# Fitting a nanobody to a strand and helix surface of At5g10620

This site on the plant RNA methyltransferase At5g10620 posed a problem of mixed chemistry. Nonpolar side chains on β-strands lay beside a helix rich in charged and polar groups. A binder covering such a surface has to displace water from both, which is favorable over hydrocarbon but costly wherever a polar group is left without a partner.

Target sequence: MIISLSFNPFNTKTPTHPGRKCKYSGQAVRALPLRILTVGRRRSRGVQLLVEEYKDKLKHYCTVDDIQIRSNPKNSCDVKAQVEREDMAVMQHIRSEDWVVMLDEHGSDIESKQMAELLGDAGETGSSRLLFCIGGPYGHGPQLRDRANVTIRLSSLVLNHQIALIVLLEQLYRAWTILKGQNYHH

Starting nanobody (VHH), 124 residues: EVQLVESGGGVVQPGRSLRLSCAASGFTISSNGIHWVRQAPGKGLEWIGNINGYGFETYNPSLKSLVTISRDDSTNTLYLQMNSLRAEDTAIYYCAKSRDPYDFFGLLDGLEYWGKGTLVTVSS

Computed backbone of the complex, before any changes:
Amino acid sequence: MIISLSFNPFNTKTPTHPGRKCKYSGQAVRALPLRILTVGRRRSRGVQLLVEEYKDKLKHYCTVDDIQIRSNPKNSCDVKAQVEREDMAVMQHIRSEDWVVMLDEHGSDIESKQMAELLGDAGETGSSRLLFCIGGPYGHGPQLRDRANVTIRLSSLVLNHQIALIVLLEQLYRAWTILKGQNYHH
Amino acid sequence: EVQLVESGGGVVQPGRSLRLSCAASGFTISSNGIHWVRQAPGKGLEWIGNINGYGFETYNPSLKSLVTISRDDSTNTLYLQMNSLRAEDTAIYYCAKSRDPYDFFGLLDGLEYWGKGTLVTVSS
Repeated sequence: MIISLSFNPFNTKTPTHPGRKCKYSGQAVRALPLRILTVGRRRSRGVQLLVEEYKDKLKHYCTVDDIQIRSNPKNSCDVKAQVEREDMAVMQHIRSEDWVVMLDEHGSDIESKQMAELLGDAGETGSSRLLFCIGGPYGHGPQLRDRANVTIRLSSLVLNHQIALIVLLEQLYRAWTILKGQNYHH
Repeated sequence: EVQLVESGGGVVQPGRSLRLSCAASGFTISSNGIHWVRQAPGKGLEWIGNINGYGFETYNPSLKSLVTISRDDSTNTLYLQMNSLRAEDTAIYYCAKSRDPYDFFGLLDGLEYWGKGTLVTVSS
């Protein structure tokens, strides 16, 4: 049966307004394991302590695997070569069954509710793992760009990669509180 | 009336590129989720990718290196650019509108309006 949407109020769906509640709020959602890949220099002690704190918060919702890929810019005179080596190292940690989210300054801006919807939707696809990639100071390489399922931007502000990691972890935690229908807790 | 019309299919030699079009009417593609899906002979439906109502592009990773999805809001048209085509890319290619404009992934049971499809045959 073909259903026309012209002036048929029962067939017309109002698009989800950006400010409305997440479609998964209070709903059972399959929790995919998370892998977070970062490229950069060794994390400062303060950043690592915050990462550990957020991983503790997140472990109540899903497993979190945190992979650090060291950037070695002082051994490279060529930015292209450095990005290529970083790209190769990143790809070693990505499996064919991963759902890959690339964080990039040219990605689409994502709000906390949309992040929660991304997590919920991924859980419905049968994918085995959700993977977030934060690149080094010169950005992502071509292999990761070709592999990424979706590209997002966390802030219109330029963020240092270690700060971007903390912002990502905060947004993932907030997204899980939204998915569980909970108020955010500090 | 919601309508989706695919075009640009045909016979193409292996290794060549092809761009498919999906002209939408009865709704605005920039505020909706529009998907590309294909069906090879004797096979099930395979989701290719989409642009959702938020503007996020998502892709089937097994096809990501082959395809690029884009849209032209001024003509209300979705495009599928396919490169380095192979015989296994022979299929009917559909565009489809999702029930929820904001879905990130191609859940086939969430696609409510389908075009008639356009046949792509990759043959020497």

All structures and effects on binding came from a structure prediction model and its assessment of the interface, and none was measured. Residues are numbered sequentially along each chain, not by an antibody scheme. Each round made substitutions in the best design so far, called the reference, and was compared with it.

## CDR3 and the charged side of the site

Round 1 made S31G/F104L, and the predicted effect was strongly negative. In CDR3, F104 had rested against target helix residues E117, L118 and D121, with a hydrogen bond from its backbone to D121, while S31 in CDR1 had no regular partner. The variant could not be placed reliably on the target. Loss of the broad aromatic ring was the likelier cause, although glycine may also have loosened CDR1.

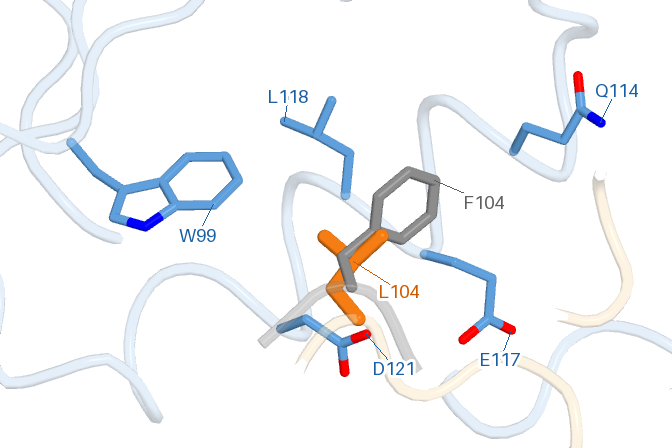
F104L is shown beside target E117, L118 and D121, with the old side chain gray, the new one orange and target residues blue. Only one of the repeated predictions is pictured each time, with dashes for its possible hydrogen bonds; some don't hold up in repeat predictions, and the text doesn't count them.

D100N, in round 2, left predicted binding essentially unchanged, and the starting design remained the reference. The CDR3 aspartate had formed a salt bridge with target K23, whereas the neutral amide only grazed that lysine in a shifted pose. In this setting, the ion pair apparently added little.

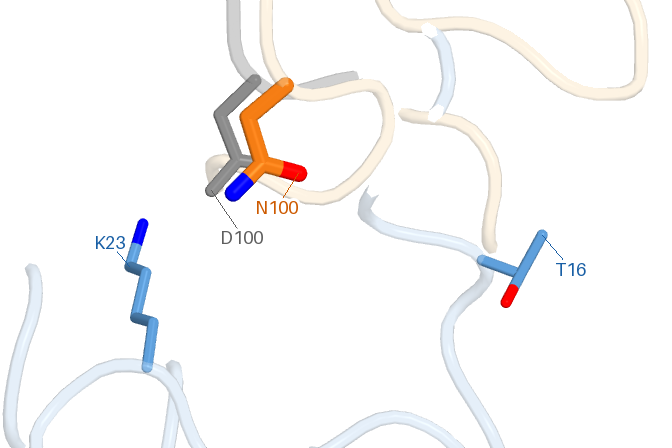
D100N is shown with target T16 and K23.

Round 3 combined Y54F/L107V, giving what was expected to be a weaker binder. Without its hydroxyl, CDR2 residue 54 lost its hydrogen bond to target E117, though the ring lay against Q114 and E117. In CDR3, the shorter valine gave up leucine's contact with target T125, and the pose moved. Either loss could have been responsible.

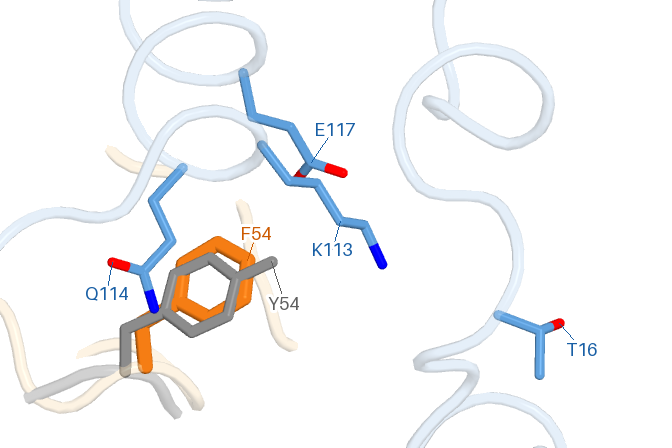
Y54F is shown with target K113, Q114 and E117.

## CDR2 along the target strands

With F56T in round 4, the design was predicted to bind far more weakly. F56 had spanned target loop residues S108, D109 and I110 and strand residues V150 and I152. No dependable arrangement emerged with threonine, probably because a small, partly polar side chain could not cover this largely nonpolar patch.

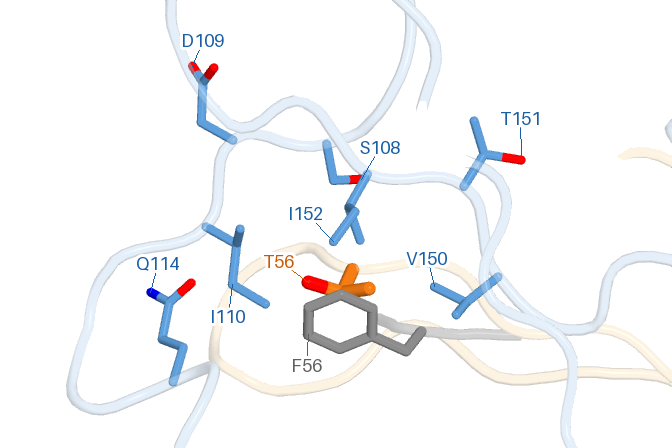
F56T is shown among target S108, D109, I110, V150 and I152.

Round 5 introduced Y59N, which was far inferior by the score. Y59 had hydrogen-bonded through its backbone to target N149, including a bond between the two main chains, and the variant's position was uncertain. Asparagine offers the same backbone groups, so the contacts alone did not explain the result. The tyrosine ring may have held this stretch of the binder in shape.

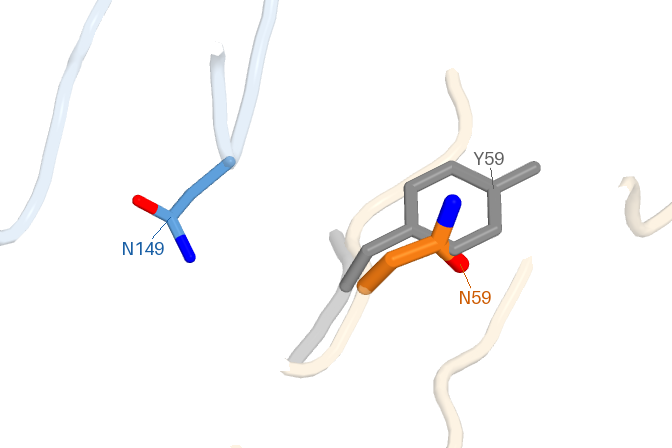
Y59N is shown near target N149, with the variant laid onto the earlier design's pose.

## CDR3 at the end of the helix

Round 6 made L107R, and the predicted effect was positive. Leucine had leaned on target T125, whereas arginine made only glancing contact with target E124. The pose shifted, and binder D103 lost its salt bridge to target K23. A positive charge plausibly suited the acidic helix, although so light a contact was an incomplete explanation. This variant became the reference.

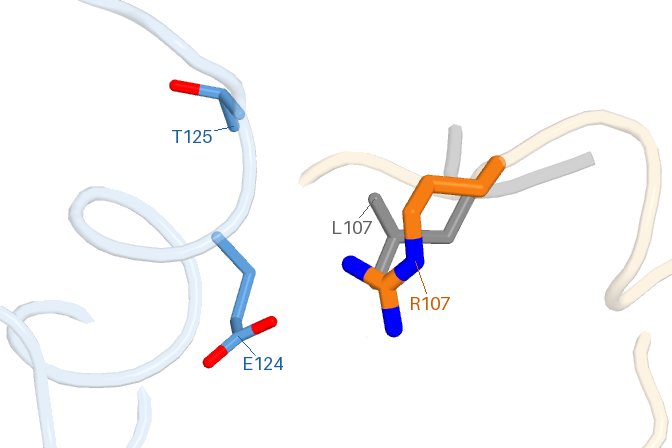
L107R is shown with target E124 and T125.

## CDR2 between strand and helix

T58V, in round 7, made no appreciable difference to predicted binding and was not kept. Threonine and valine are similar in size and shape, and both lay against target W99. Trading the hydroxyl for a methyl group seemed to matter little to that contact.

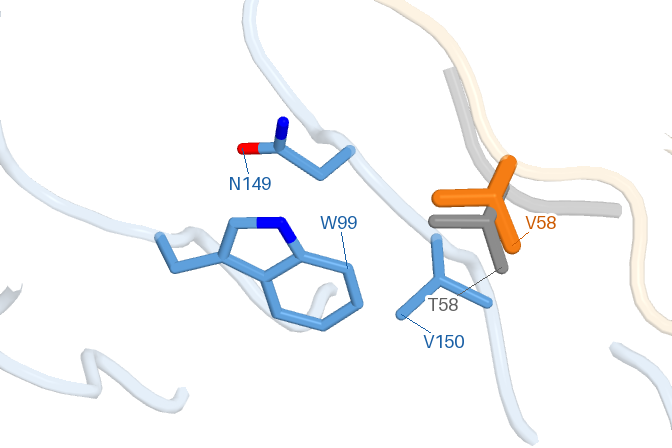
T58V is shown with target W99, N149 and V150.

In round 8, G55Y was expected to give a much weaker binder. The glycine had just brushed target S108, and with tyrosine the model found no convincing complex. Glycine allows backbone angles that other residues resist, so the substitution may have distorted the turn between binder Y54 and F56, or simply added too much bulk.

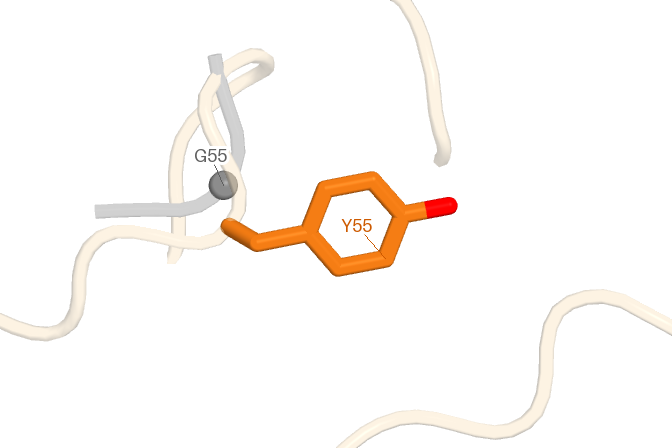
G55Y is shown laid onto the earlier design's pose, with no target residue close enough to be drawn.

Round 9 paired F56L/D100K, with a strongly negative predicted effect. In the reference, F56 covered the patch around target I110, V150 and I152 and also reached Q114, while D100 paired with target K23. The variant had no trustworthy placement. Leucine kept the nonpolar character but lacked the flat ring, and lysine could have repelled K23. The two effects could not be separated.

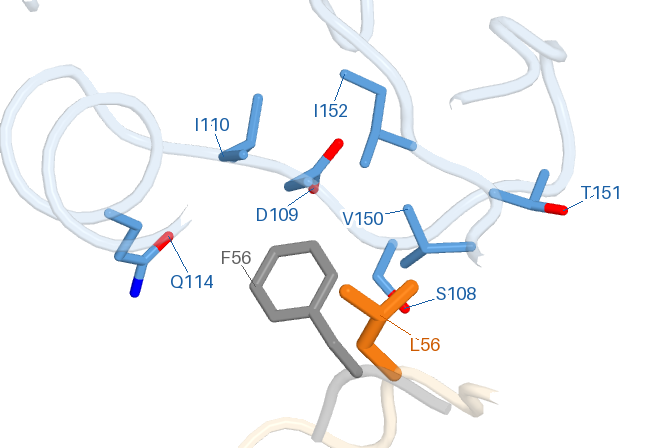
F56L is shown with target I110, Q114, V150 and I152, with the variant laid onto the earlier design's pose.

Y54F/F56I followed in round 10 and was predicted to bind much more weakly. F54 still lay against target Q114 and E117 but lacked the tyrosine's hydrogen bonds to target R20 and E117. I56 retained target S108, I110 and Q114 while losing D109, V150 and I152. The branched side chain seemed unable to reach across to the strand, though the missing hydroxyl may have shared the blame.

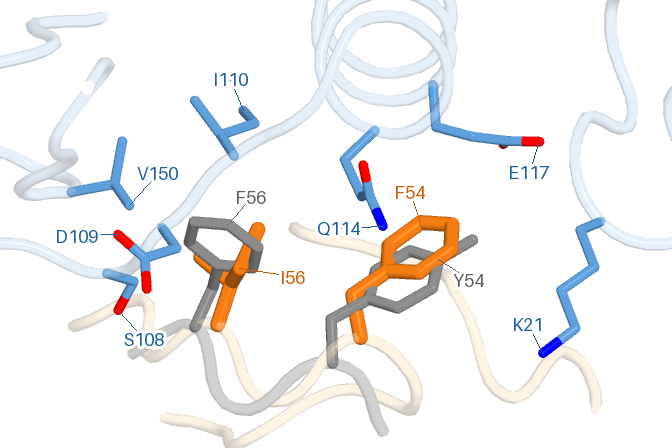
Y54F/F56I is shown with target S108, I110, Q114, E117 and V150.

Round 11 tested F56Q alone, and the result was far inferior by the score. The ring's contacts from target S108 across to I152 gave way to an uncertain binding mode. Glutamine is fairly long, but its polar amide was presumably a poor partner for isoleucine and valine.

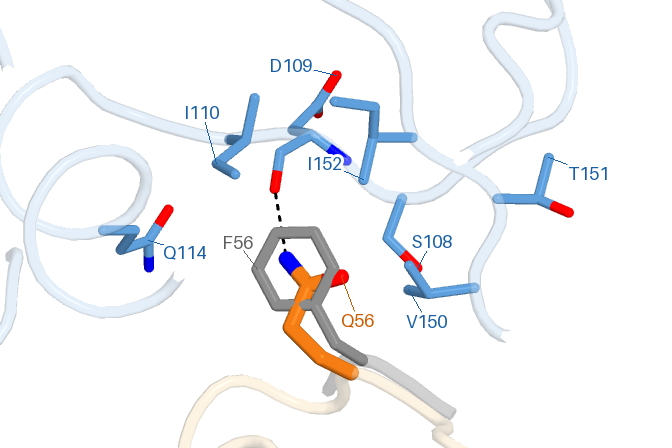
F56Q is shown among target S108, I110, V150 and I152.

For Y54R/F56Q in round 12, the predicted effect was again large and negative. Both the tyrosine that bonded to target R20 and E117 and the ring over the nonpolar patch were gone, and no reliable complex was modelled. Arginine might in principle have paired with E117, but it brought no rescue. Since F56Q alone had been so damaging, little could be learned about position 54.

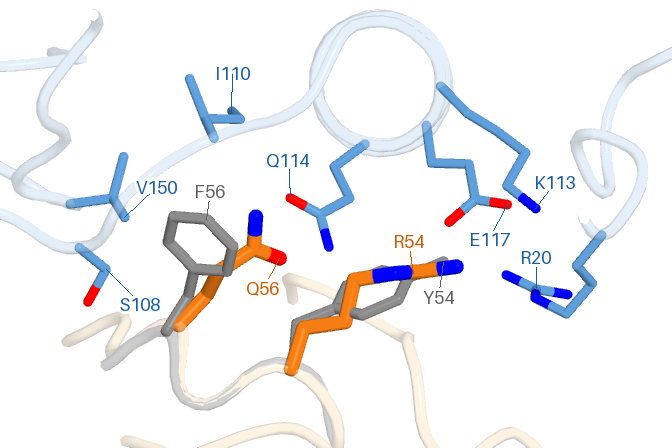
Y54R/F56Q is shown with target R20, I110, Q114, E117 and V150, with the variant laid onto the earlier design's pose.

## Around target W99, N149 and the acidic helix

Round 13 made T58I/D103R, which was predicted to bind more tightly and became the reference. Where threonine had met only target W99, the larger isoleucine also reached V150. In CDR3, D103 had sat near target D121, a like charge. R103 instead formed a salt bridge with target E124, as binder R107 now did too, although R103 came close to the positive target K23. Fuller nonpolar packing and better charge matching could both have contributed.

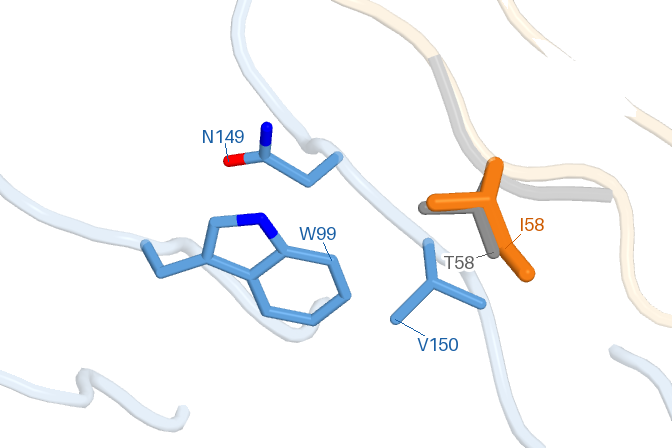
T58I is shown with target W99, N149 and V150.

The round 14 variant, I58V/D100N, was expected to be a far weaker binder. Valine still touched target W99 and V150, but N100 lost hold of target K23, the pose changed, and the bridge from binder R107 to target E124 disappeared. V58 and N100 had each been harmless in earlier designs. Here valine may have surrendered an advantage of isoleucine, or the K23 pairing may have mattered more after the changes to CDR3.

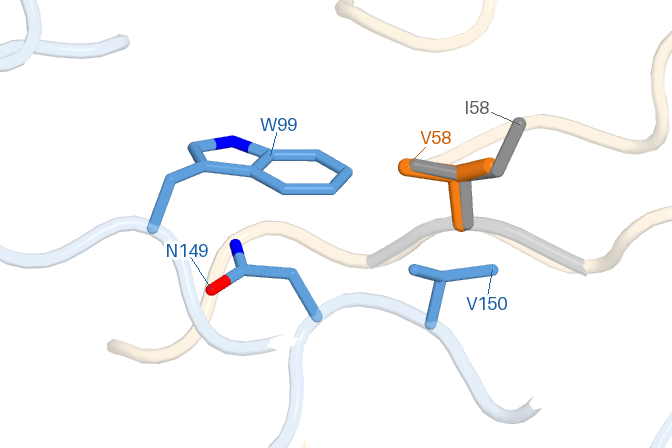
I58V is shown with target W99, N149 and V150, with the old binder laid onto the new pose.

Round 15 brought I58T/Y102G, and the predicted effect was negative. T58 merely skimmed target W99, N149 and V150. CDR3 residue 102 lightly touched target K23, E117 and D121 both before and after, adding P18 as glycine. In the altered pose, binder D100 lay against K23 but also near the like-charged D121, which binder R103 now contacted. Thinner packing at 58 or a more flexible CDR3 could have accounted for the decline.

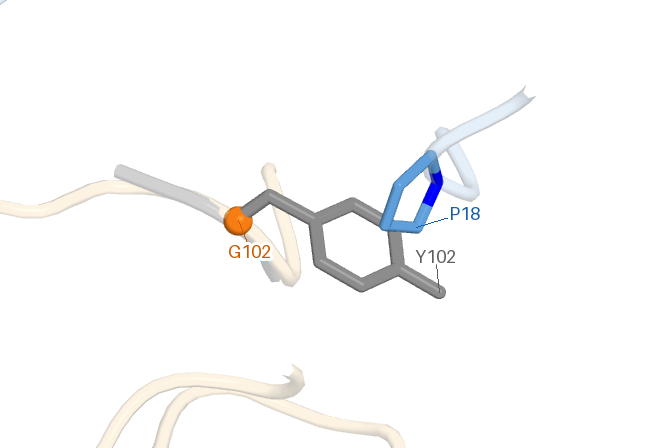
Y102G is shown with target P18, with the old binder laid onto the new pose.

Y59T, in round 16, was predicted to bind far more weakly. The backbone hydrogen bonds to target N149 were lost, leaving only a marginal contact. Together with Y59N, this suggested that a side chain can matter by positioning its own main chain, even when the main chain makes the bonds.

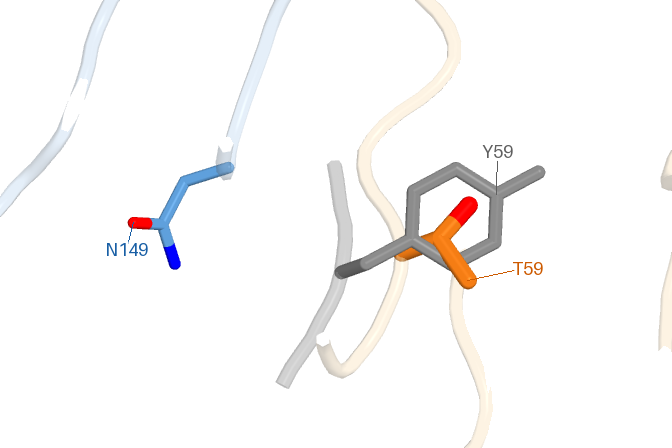
Y59T is shown beside target N149.

Round 17 introduced R103Q/G110L, which was superior by the score and was carried forward. Q103 gave up the salt bridge to target E124 and settled against D121, with no charge to oppose either D121 or K23. CDR3 residue 110 had no consistent target contact as glycine or leucine, so any effect there was presumably indirect. Binder W47 gained contact with target W99 and binder F56 with target Q114, although binder D100 came near the negative D121. Neither substitution could be credited alone.

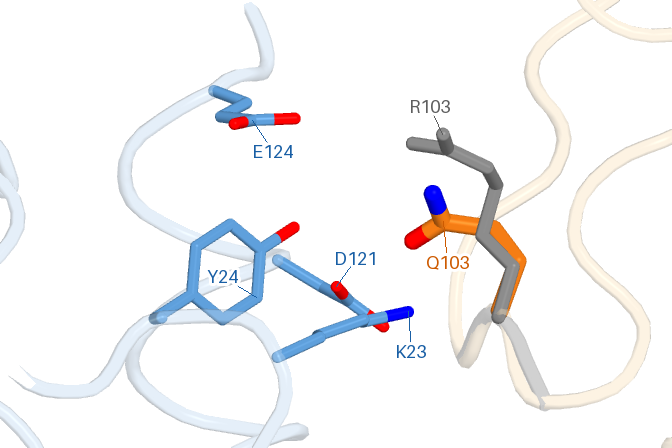
R103Q is shown with target K23, Y24, D121 and E124.

In round 18, I58T/Y59L had a strongly negative predicted effect. T58 kept target W99 but lost V150. L59 retained a backbone hydrogen bond to target N149, but not the one joining the two main chains, and framework P61 lost contact with target R147. Leucine may have supported the backbone less well than tyrosine, though the change at 58 clouded that reading.

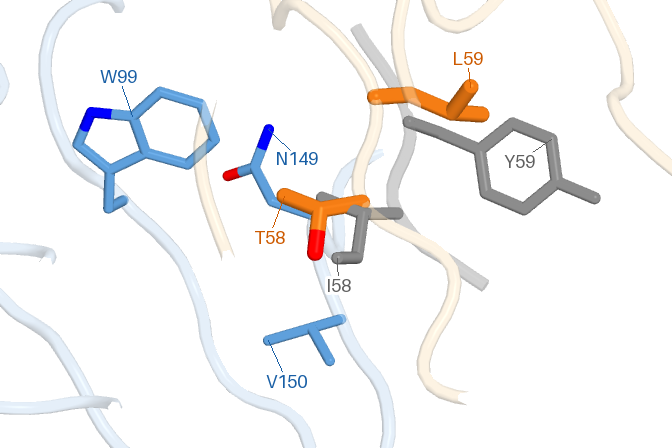
I58T/Y59L is shown with target W99, N149 and V150.

## The interface as a whole

The best design came from round 17 and differed from the start by T58I/D103Q/L107R/G110L. It was predicted to bind far more tightly than the starting nanobody, and its interface was modelled with confidence.

Final sequence: EVQLVESGGGVVQPGRSLRLSCAASGFTISSNGIHWVRQAPGKGLEWIGNINGYGFEIYNPSLKSLVTISRDDSTNTLYLQMNSLRAEDTAIYYCAKSRDPYQFFGRLDLLEYWGKGTLVTVSS

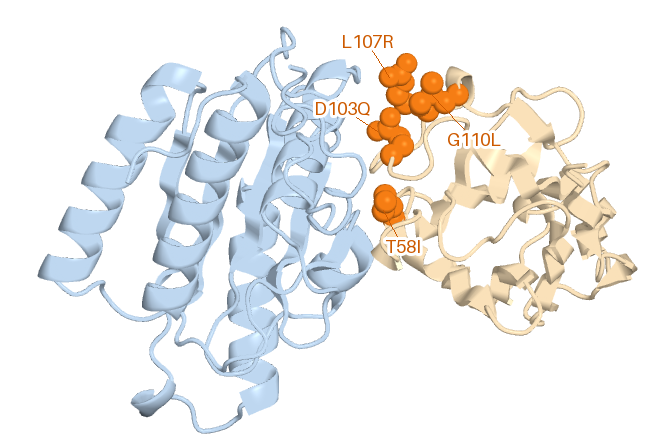
The whole final complex is shown with the target pale blue, the binder pale orange and the side chains that differ from the start as orange spheres.

On the strand side, the predictions favored phenylalanine at binder position 56, covering target I110, V150 and I152, and tyrosine at 59, with its backbone bonded to target N149. They also favored glycine at 55 and, on evidence from paired substitutions, isoleucine at 58 against target W99 and V150 and a tyrosine hydroxyl at 54 for target E117. Framework W47, P61 and K64 added contacts but were never varied.

Along the helix, the favored CDR3 kept the aromatic F104 and F105, although neither was tested alone. It offered arginine at 107 to target E124 and aspartate at 100 to target K23, with a neutral glutamine at 103 that arrived together with leucine at 110.

The predictions argued most clearly against giving up the rings at 56 and 59 or placing a bulky residue at 55. Aliphatic replacements for the rings at 56, 59 and 104, each tried alongside another substitution, also fared badly, which suggested that a binder for this site needs aromatic shape as well as hydrophobicity.